User: The target is N-acetylglucosamine kinase from Sphingobacterium, possibly just one domain of it, and the binder is a nanobody.

Target sequence: MQPSNHGNGYVLGDEGSGAWFGKKLITLFLYGRLPKDLSENFAENYRITKEIVIKNVYQKERPNAYLASFAPFLSANITHPFIDEIIRSGFEEYVQTCVLTYQNYQDYECHFVGSIAYYLDLILRDVCNGYNIKIGKILKSPINELFDFVIEREKSSLINF

Starting nanobody: QVQLQESGGGLVQAGGSLRLSCAASGSSSSIGNAGWYRQAPGKQRELVAVILYGTPNYADSVKGRFTISRDNAKNTVYLQMDSLRPEDTAVYYCNAAFKGGDGNSYWGQGTQVTVSS

Predicted starting complex, target first:
């Protein structure tokens, strides 16, 4: 992540990262890979069946918005070990792909914006700490908190969630 | 140097109670978001309780029995564990981030809780 690429930083925005996590959850649900308690909770909470999911994901034109709508399941079930691992593996894949590829990533702060980073804060920090990634700010909403961030961003990269 | 120190673990009979403490030492910064993980032998580490931006959340296995709280004056996070069961036997770890700190989360070294039948 480069300082000069500030406005073009890697974005795990609500739809982008939400779609990624939503796809993971849906795939696990469809193939019977969710633990029973999570599978029942998932189906009940979103009033879905395997047939409905298949229709919306594979037969509709814009599946990414549909997939992103399931991301809140992560924060609602953050204490479940299976969910903790999904979150950790997702953040690990992101940092390996998007942060560690920069030669001097350890010299810069990474700032995160969005509800996924905000509500998964401790796990995100733990993953980043394991890779010696410096986290600056984690902001829930870019509009409400961007004002304070603008004062400090000249020395940092911003990553939107 | 900032450290998290757990205390309050030990041996207790089923149905009993324990209160775990996680105190920040060597820090002028307040604990922000914090949680308690546990890991039993041969099992995955699991998050049993967390406070995120003032709001607690609990694993289903401990809801109604465990209470997480934070005392800002003492810079300490607590886990009150009531109606303990043998399946609560584990090493309990505190994990927390500090307000205005270096951006990292920190782990304590863990405290053993053993619940006998």
């Amino acid at each position: 992540m480069q300082p000069s690429n500030h406005g073009n930083g890697y974005v795990l925005g609500d739809e982008g990262s939400g779609a990624w996590f939503g796809k993971k959850l849906i795939t696990l649900f469809l193939y019977g890979r969710l633990p029973k308690d999570l599978s029942e909770n998932f189906a009940e909470n979103y009033r879905i069946t395997k047939e409905i999911v298949i229709k919306n994901v594979y037969q509709k034109e814009r599946p990414n918005a549909y997939l992103a709508s399931f991301a809140p399941f992560l924060s609602a079930n953050i204490t479940h070990p299976f969910i903790d691992e999904i979150i950790r593996s997702g953040f690990e894949e992101y940092v390996q792909t998007c942060v560690l590829t920069y030669q001097n990533y350890q010299d810069y702060e990474c700032h995160f914006v969005g509800s996924i980073a905000y509500y998964l804060d401790l796990i995100l920090r733990d993953v980043c700490n394991g890779y010696n990634i410096k986290i600056g700010k984690i902001l829930k909403s870019p509009i409400n908190e961007l004002f304070d961030f603008v004062i400090e961003r000249e020395k940092s990269s911003l990553i939107n969630f | 140097q900032v450290q998290l120190q757990e205390s309050g673990g030990g041996l207790v009979q089923a149905g009993g109670s324990l209160r775990l403490s996680c105190a920040a030492s060597g820090s002028s910064s307040s604990i922000g978001n914090a949680g308690w993980y546990r890991q039993a032998p041969g099992k995955q580490r699991e998050l049993v309780a967390v406070i995120l931006y003032g709001t607690p959340n609990y694993a289903d296995s401990v809801k109604g029995r465990f209470t997480i709280s934070r005392d800002n004056a003492k810079n300490t996070v607590y886990l009150q564990m009531d109606s303990l069961r043998p399946e609560d036997t584990a090493v309990y770890y505190c994990n927390a981030a500090f307000k205005g700190g270096d951006g990292n989360s920190y782990w304590g070294q863990g405290t053993q809780v053993t619940v006998s039948s």

Where does the nanobody sit?

Advisor: On a largely helical surface. All structures and outcomes here are computed predictions, untested by experiment. Numbering is sequential along each chain and follows no antibody scheme.

The binder's Asn33 and Leu52 rest against target Leu122, while its Tyr53 lies against target Tyr118 and hydrogen-bonds to Asp121. In CDR3, the Gly103 backbone bonds to target Arg125, and Asn104 meets target Asn129. From the framework, Tyr37 hydrogen-bonds to target Asp84 and Arg88, Trp107 bonds to target Asp126, and Leu47 covers target Ile78 and Thr79.

User: What do L52P and Y53M do together in CDR2?

Advisor: This mutant is predicted to bind far worse than the starting design, which is the running best. No reliable pose emerges. Proline may distort the loop, and methionine cannot replace the hydroxyl that bonds to target Asp121, but the pair does not separate these effects.

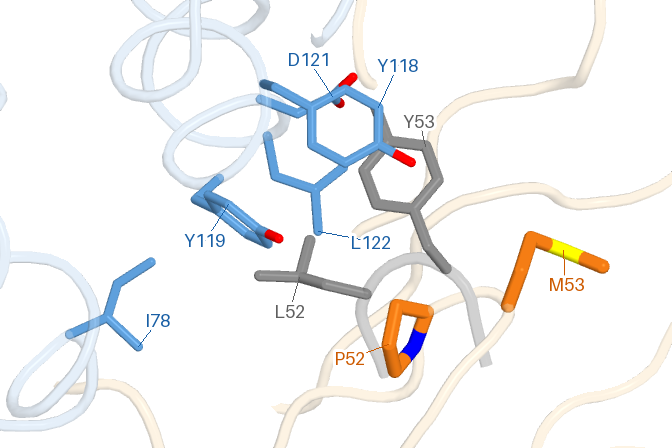
L52P and Y53M laid onto the earlier pose near target Tyr118, Asp121 and Leu122, with old side chains gray, new ones orange and target residues blue. In every panel, a dashed line is a polar contact in that particular model; only those that persist from model to model count as bonds in the text.

User: What about N57F in CDR2 with N104H in CDR3?

Advisor: The predicted effect is negative, and the nanobody sits differently. Binder Asn57 only grazes target Thr79, whereas Phe57 presses against target Leu122. Binder residue 104 leaves target Asn129 and, as histidine, merely skims Pro35, Asp37, His80 and Pro81. Neither mutation can be blamed alone.

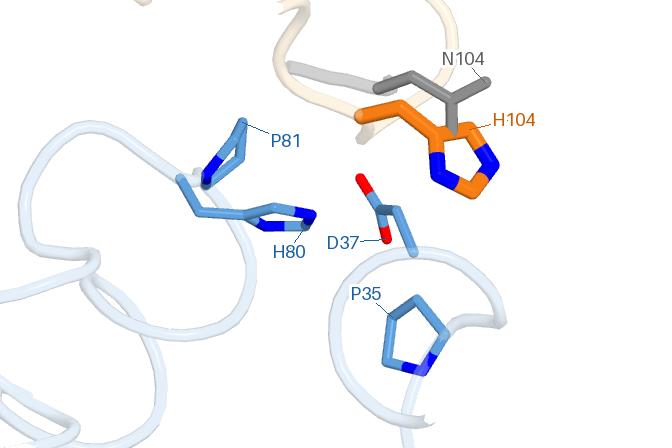
N104H, with the old binder laid onto the new pose, near target Pro35, Asp37, His80 and Pro81.

User: And N33D, in CDR1?

Advisor: The calculation strongly disfavors it. Binder Asn33 rests on target Leu122, but with aspartate the nanobody cannot be placed reliably. The two side chains have similar shapes, so a negative charge beside target Leu122 and Asp121 is a plausible cause.

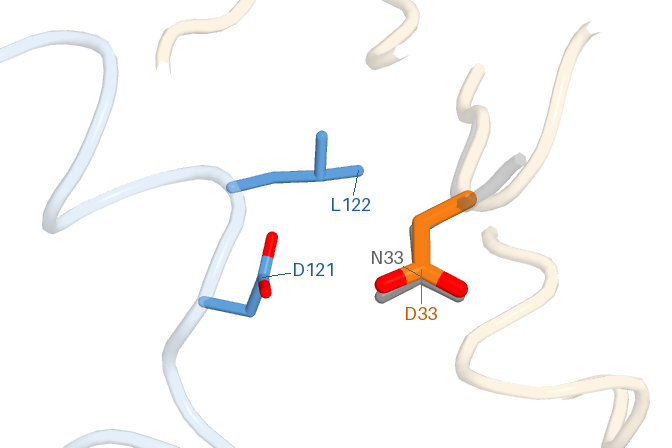
N33D laid onto the earlier pose, with target Asp121 and Leu122.

User: How does Y53F fare?

Advisor: It is predicted to bind much worse, with no dependable pose. Phenylalanine retains the ring that lies against target Tyr118 but lacks the hydroxyl that bonds to Asp121. That suggests the polar group matters here.

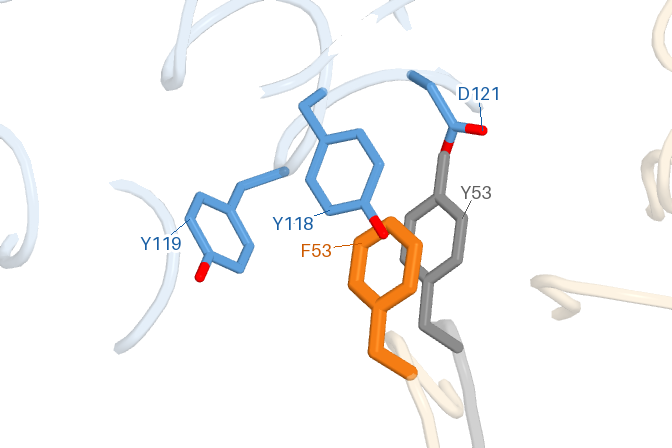
Y53F beside target Tyr118, Tyr119 and Asp121.

User: What happens with Y53K?

Advisor: It is disfavored. The pose changes, and binder residue 53 trades target Tyr118 and Asp121 for contact with Arg88. This brings two positive charges together, probably a poor exchange for ring packing and a hydrogen bond.

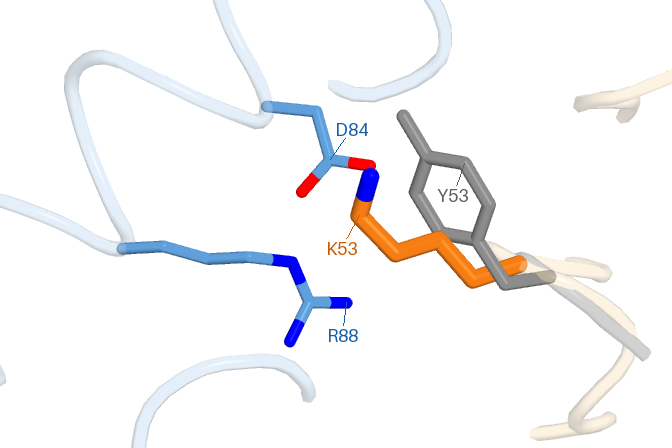
Y53K, with the old binder laid onto the new pose, near target Asp84 and Arg88.

User: What does N33S do?

Advisor: It has a large negative predicted effect, and no convincing complex forms. Serine is neutral and polar but may be too short to rest on target Leu122. Together with the aspartate result, this suggests that both the size and the neutrality of binder Asn33 count.

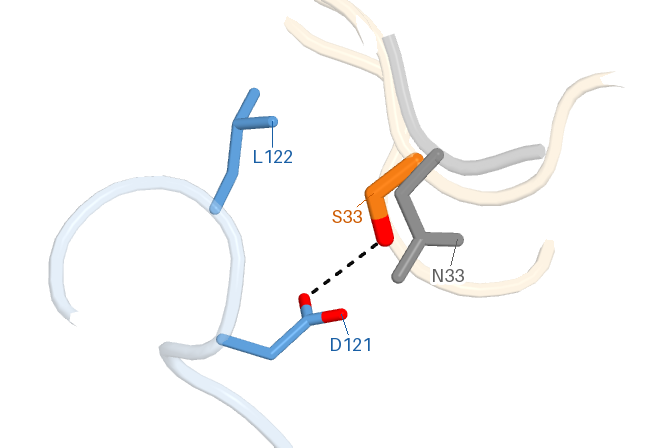
N33S beside target Asp121 and Leu122.

User: And Y53M by itself?

Advisor: It is predicted to bind far worse, leaving the pose uncertain even without L52P. A flexible, nonpolar chain apparently cannot stand in for tyrosine against target Tyr118 and Asp121.

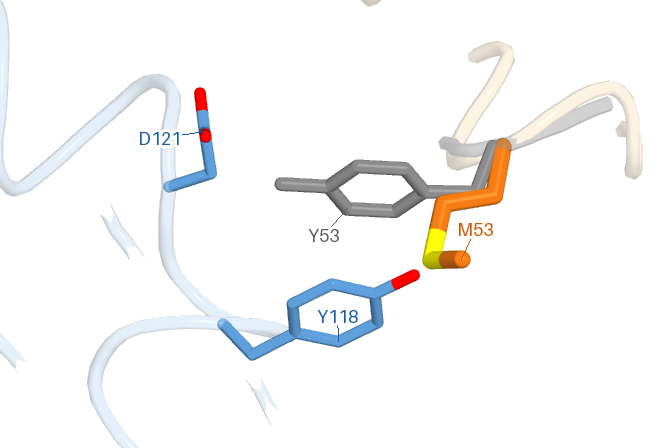
Y53M laid onto the earlier pose, with target Tyr118 and Asp121.

User: Suppose Y53M comes with A97Y in CDR3?

Advisor: The pair is heavily disfavored. Binder Ala97 only brushes target Leu122 and Arg125, and there is no trustworthy pose to show where the larger tyrosine goes. It does not rescue Y53M, and its own effect is unknown.

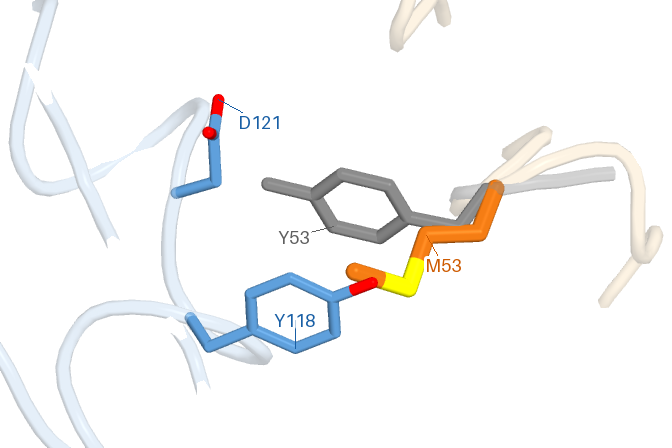
Y53M from this double mutant, laid onto the earlier pose near target Tyr118 and Asp121.

User: What about Y53F with N95W in CDR3?

Advisor: The predicted effect is strongly negative. Binder Asn95 lies at the edge of target Leu122, which tryptophan could in principle cover, but the mutant finds no settled position. Y53F alone does the same, so this says little about tryptophan.

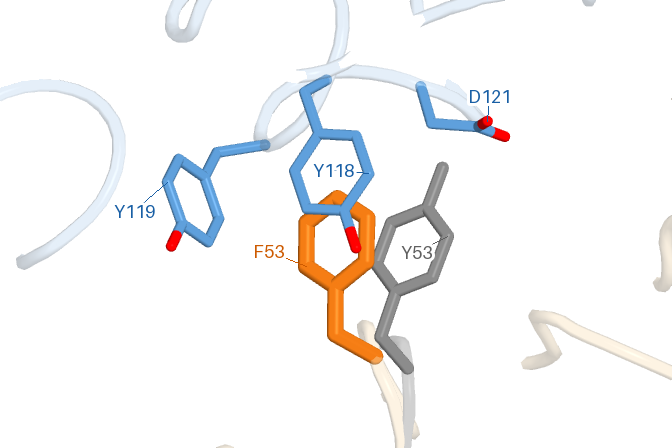
Y53F from this double mutant, laid onto the earlier pose near target Tyr118, Tyr119 and Asp121.

User: And Y53D with S105V in CDR3?

Advisor: This mutant is predicted to bind much worse and has no reliable pose. Aspartate removes the ring and could repel target Asp121. Valine removes the hydroxyl of binder Ser105, which lightly contacts target Leu122, Arg125, Asp126 and Asn129. Either mutation could contribute.

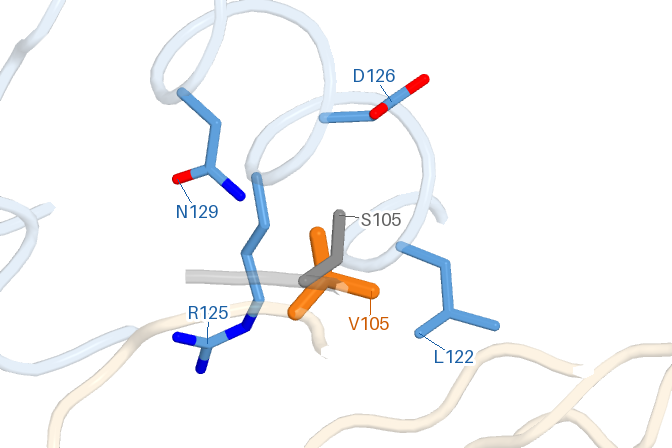
S105V among target Leu122, Arg125, Asp126 and Asn129.

User: How about Y58I in CDR2 with N95D?

Advisor: The predicted effect is about neutral, so the starting design remains the running best. Binder residue 58 grazes target Thr79 either way. Binder Asp95 sits more snugly on target Leu122 than asparagine does, but near the like charge of target Asp126.

Elsewhere, binder Tyr53 gains contact with target Tyr119, and binder Asn57 reaches target Ile78 and bonds to the Ser75 backbone. However, binder Asn33 and Leu52 loosen from target Leu122, and binder Tyr37 loses its bond to target Asp84. The gains and losses may cancel.

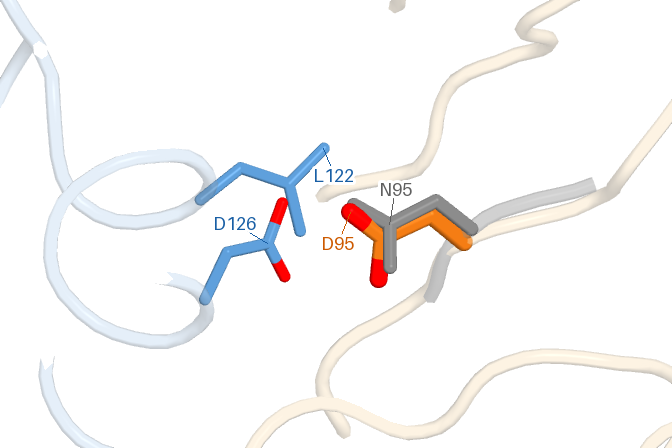
N95D beside target Leu122 and Asp126.

User: What does Y53E do?

Advisor: It is predicted to bind worse. Glutamate lies against target Tyr118 and Tyr119 and hydrogen-bonds to Tyr118 instead of Asp121. Binder Tyr37 loses its bond to target Asp84, and binder Leu52 slips from target Leu122. Reaching a polar partner may explain why glutamate costs less than phenylalanine or methionine.

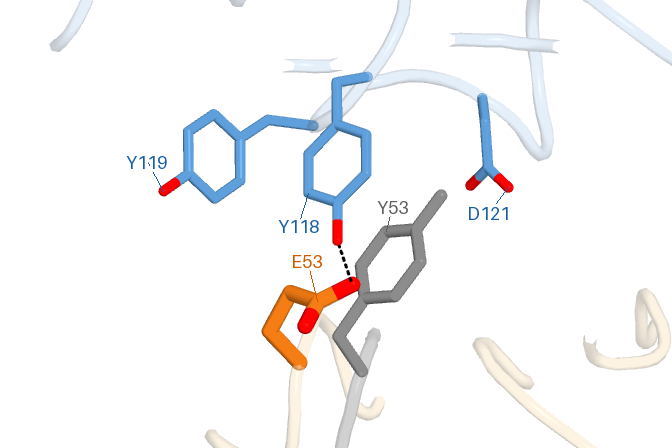
Y53E beside target Tyr118, Tyr119 and Asp121.

User: And N104P?

Advisor: The calculation favors it, and it becomes the running best. Proline rests on target Asn129 just as asparagine does. Binder Tyr53 gains contact with target Tyr119, while binder Leu52 eases off target Leu122. Binder Asp102 now meets target Gly136, although it also nears the negative target Glu109. Since proline restricts the backbone, it may hold CDR3 in a shape that suits this surface.

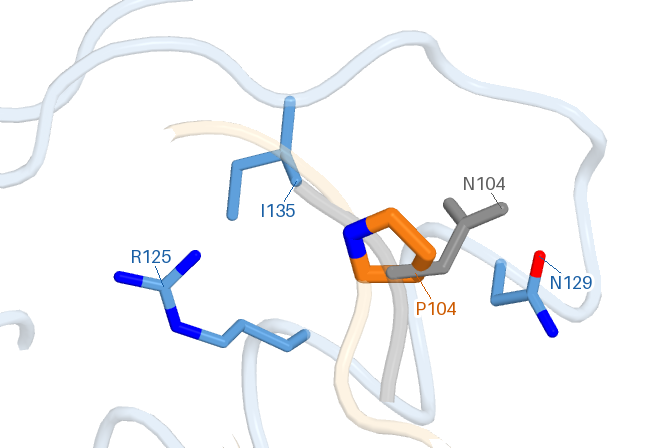
N104P near target Arg125, Asn129 and Ile135.

User: With N104P carried forward, what does A34I in CDR1 do?

Advisor: Predicted binding is essentially unchanged, and the mutation is not kept. Alanine and isoleucine both make only glancing contact with target Leu122, so the extra bulk seems to add nothing.

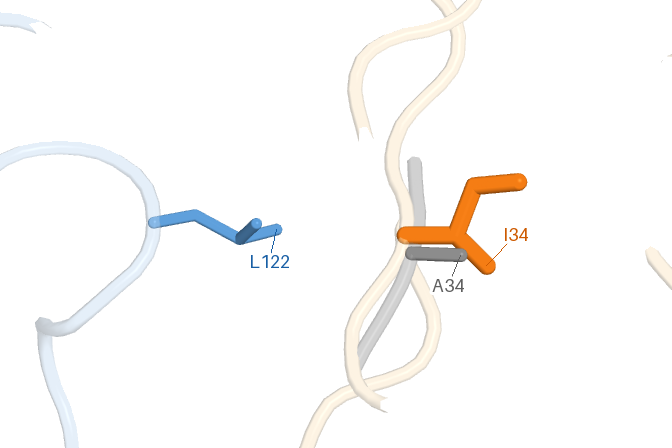
A34I near target Leu122.

User: What about L52V with Y53H?

Advisor: The predicted effect is positive, and both join N104P in the running best. Binder Leu52 only skims target Ile78, Tyr119 and Leu122, whereas valine settles against Tyr119.

In the N104P design, binder Tyr53 lies against target Tyr118 and Tyr119 and bonds to the Tyr118 backbone. Histidine keeps all this and adds a hydrogen bond to the Tyr118 side chain, though binder Asn33 loses a bond to target Asp121. A compact polar ring may suit these tyrosines, but the credit belongs to the pair.

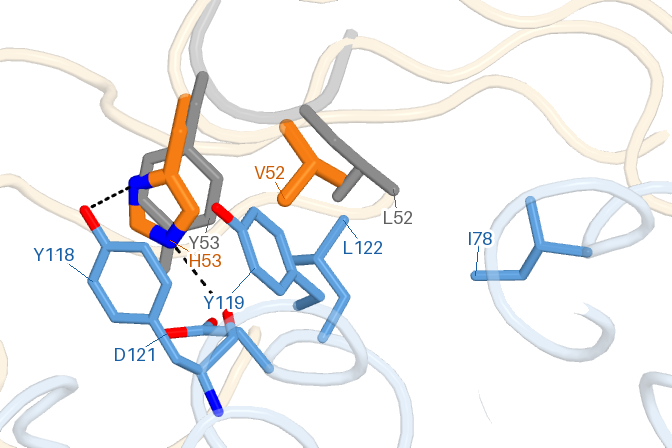
L52V and Y53H among target Ile78, Tyr118, Tyr119, Asp121 and Leu122.

User: How does D102F in CDR3 fare on that design?

Advisor: It is strongly disfavored. Binder Asp102 rests on target Gly136 and forms a salt bridge with Lys137, while the mutant has no credible pose. Phenylalanine cannot pair with that positive charge, and its bulk may also disturb the loop.

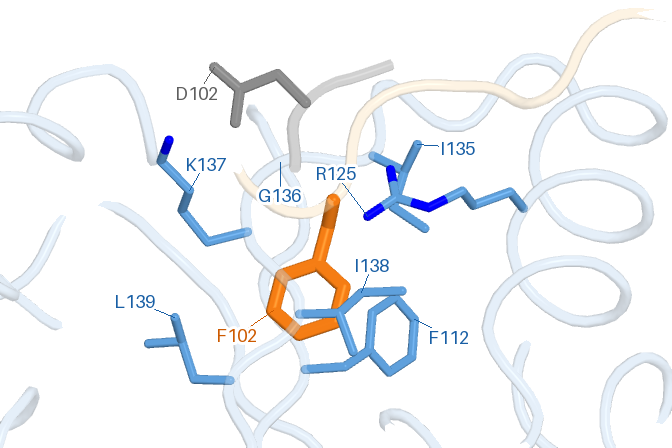
D102F laid onto the earlier pose, near target Arg125, Ile135, Gly136 and Lys137.

User: And N95D alone on the running best?

Advisor: It is predicted to bind far worse. Aspartate again tightens a faint contact with target Leu122, and binder Asn33 gains bonds to target Asp121 and the Tyr119 backbone. But binder Tyr37 loses its bonds to target Asp84 and Arg88, binder His53 loses its bond to the target Tyr118 backbone, and binder Asp60 nears the like-charged target Asp37. Those costs probably dominate. The earlier neutral result involves Y58I and a different background, either of which could explain the contrast.

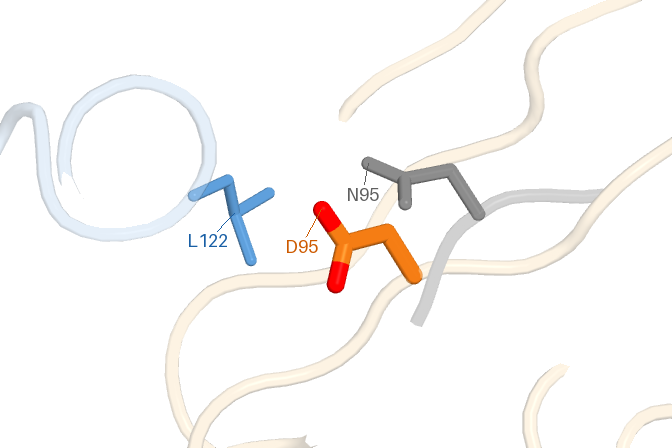
N95D beside target Leu122.

User: Which design is best overall?

Advisor: The one carrying L52V, Y53H and N104P. It is predicted to bind far better than the start, with a confidently modelled interface.

Its sequence: QVQLQESGGGLVQAGGSLRLSCAASGSSSSIGNAGWYRQAPGKQRELVAVIVHGTPNYADSVKGRFTISRDNAKNTVYLQMDSLRPEDTAVYYCNAAFKGGDGPSYWGQGTQVTVSS

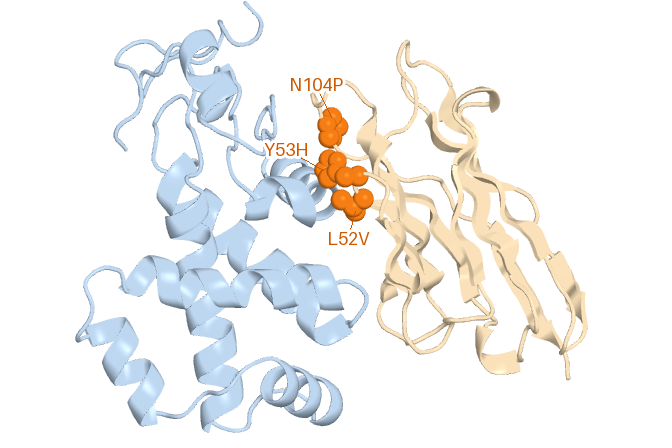
The final complex, with the target pale blue, the binder pale orange, and the L52V, Y53H and N104P side chains as orange spheres.

User: What does this target want from a binder?

Advisor: The predictions favor a hydrogen-bonding ring at binder position 53 against target Tyr118 and Tyr119, best seen as histidine paired with Val52, and a neutral amide at binder position 33 against target Leu122.

In CDR3, they favor Pro104 on target Asn129 and a negative Asp102 beside target Lys137. The binder's Gly100, Gly101 and Gly103 offer backbone hydrogen bonds to the patch formed by target Arg125, Ile135 and Lys137, and its Ser105 bonds to the target backbone at Leu122 and Asp126. In the framework, the favored design keeps Tyr37 bonded to target Asp84 and Arg88, Trp107 bonded to target Asp126, and nonpolar Leu47 on target Ile78 and Thr79.

On the binder, the predictions disfavor nonpolar or charged replacements at 53, aspartate or serine at 33, phenylalanine at 102 and, in the best design, aspartate at 95.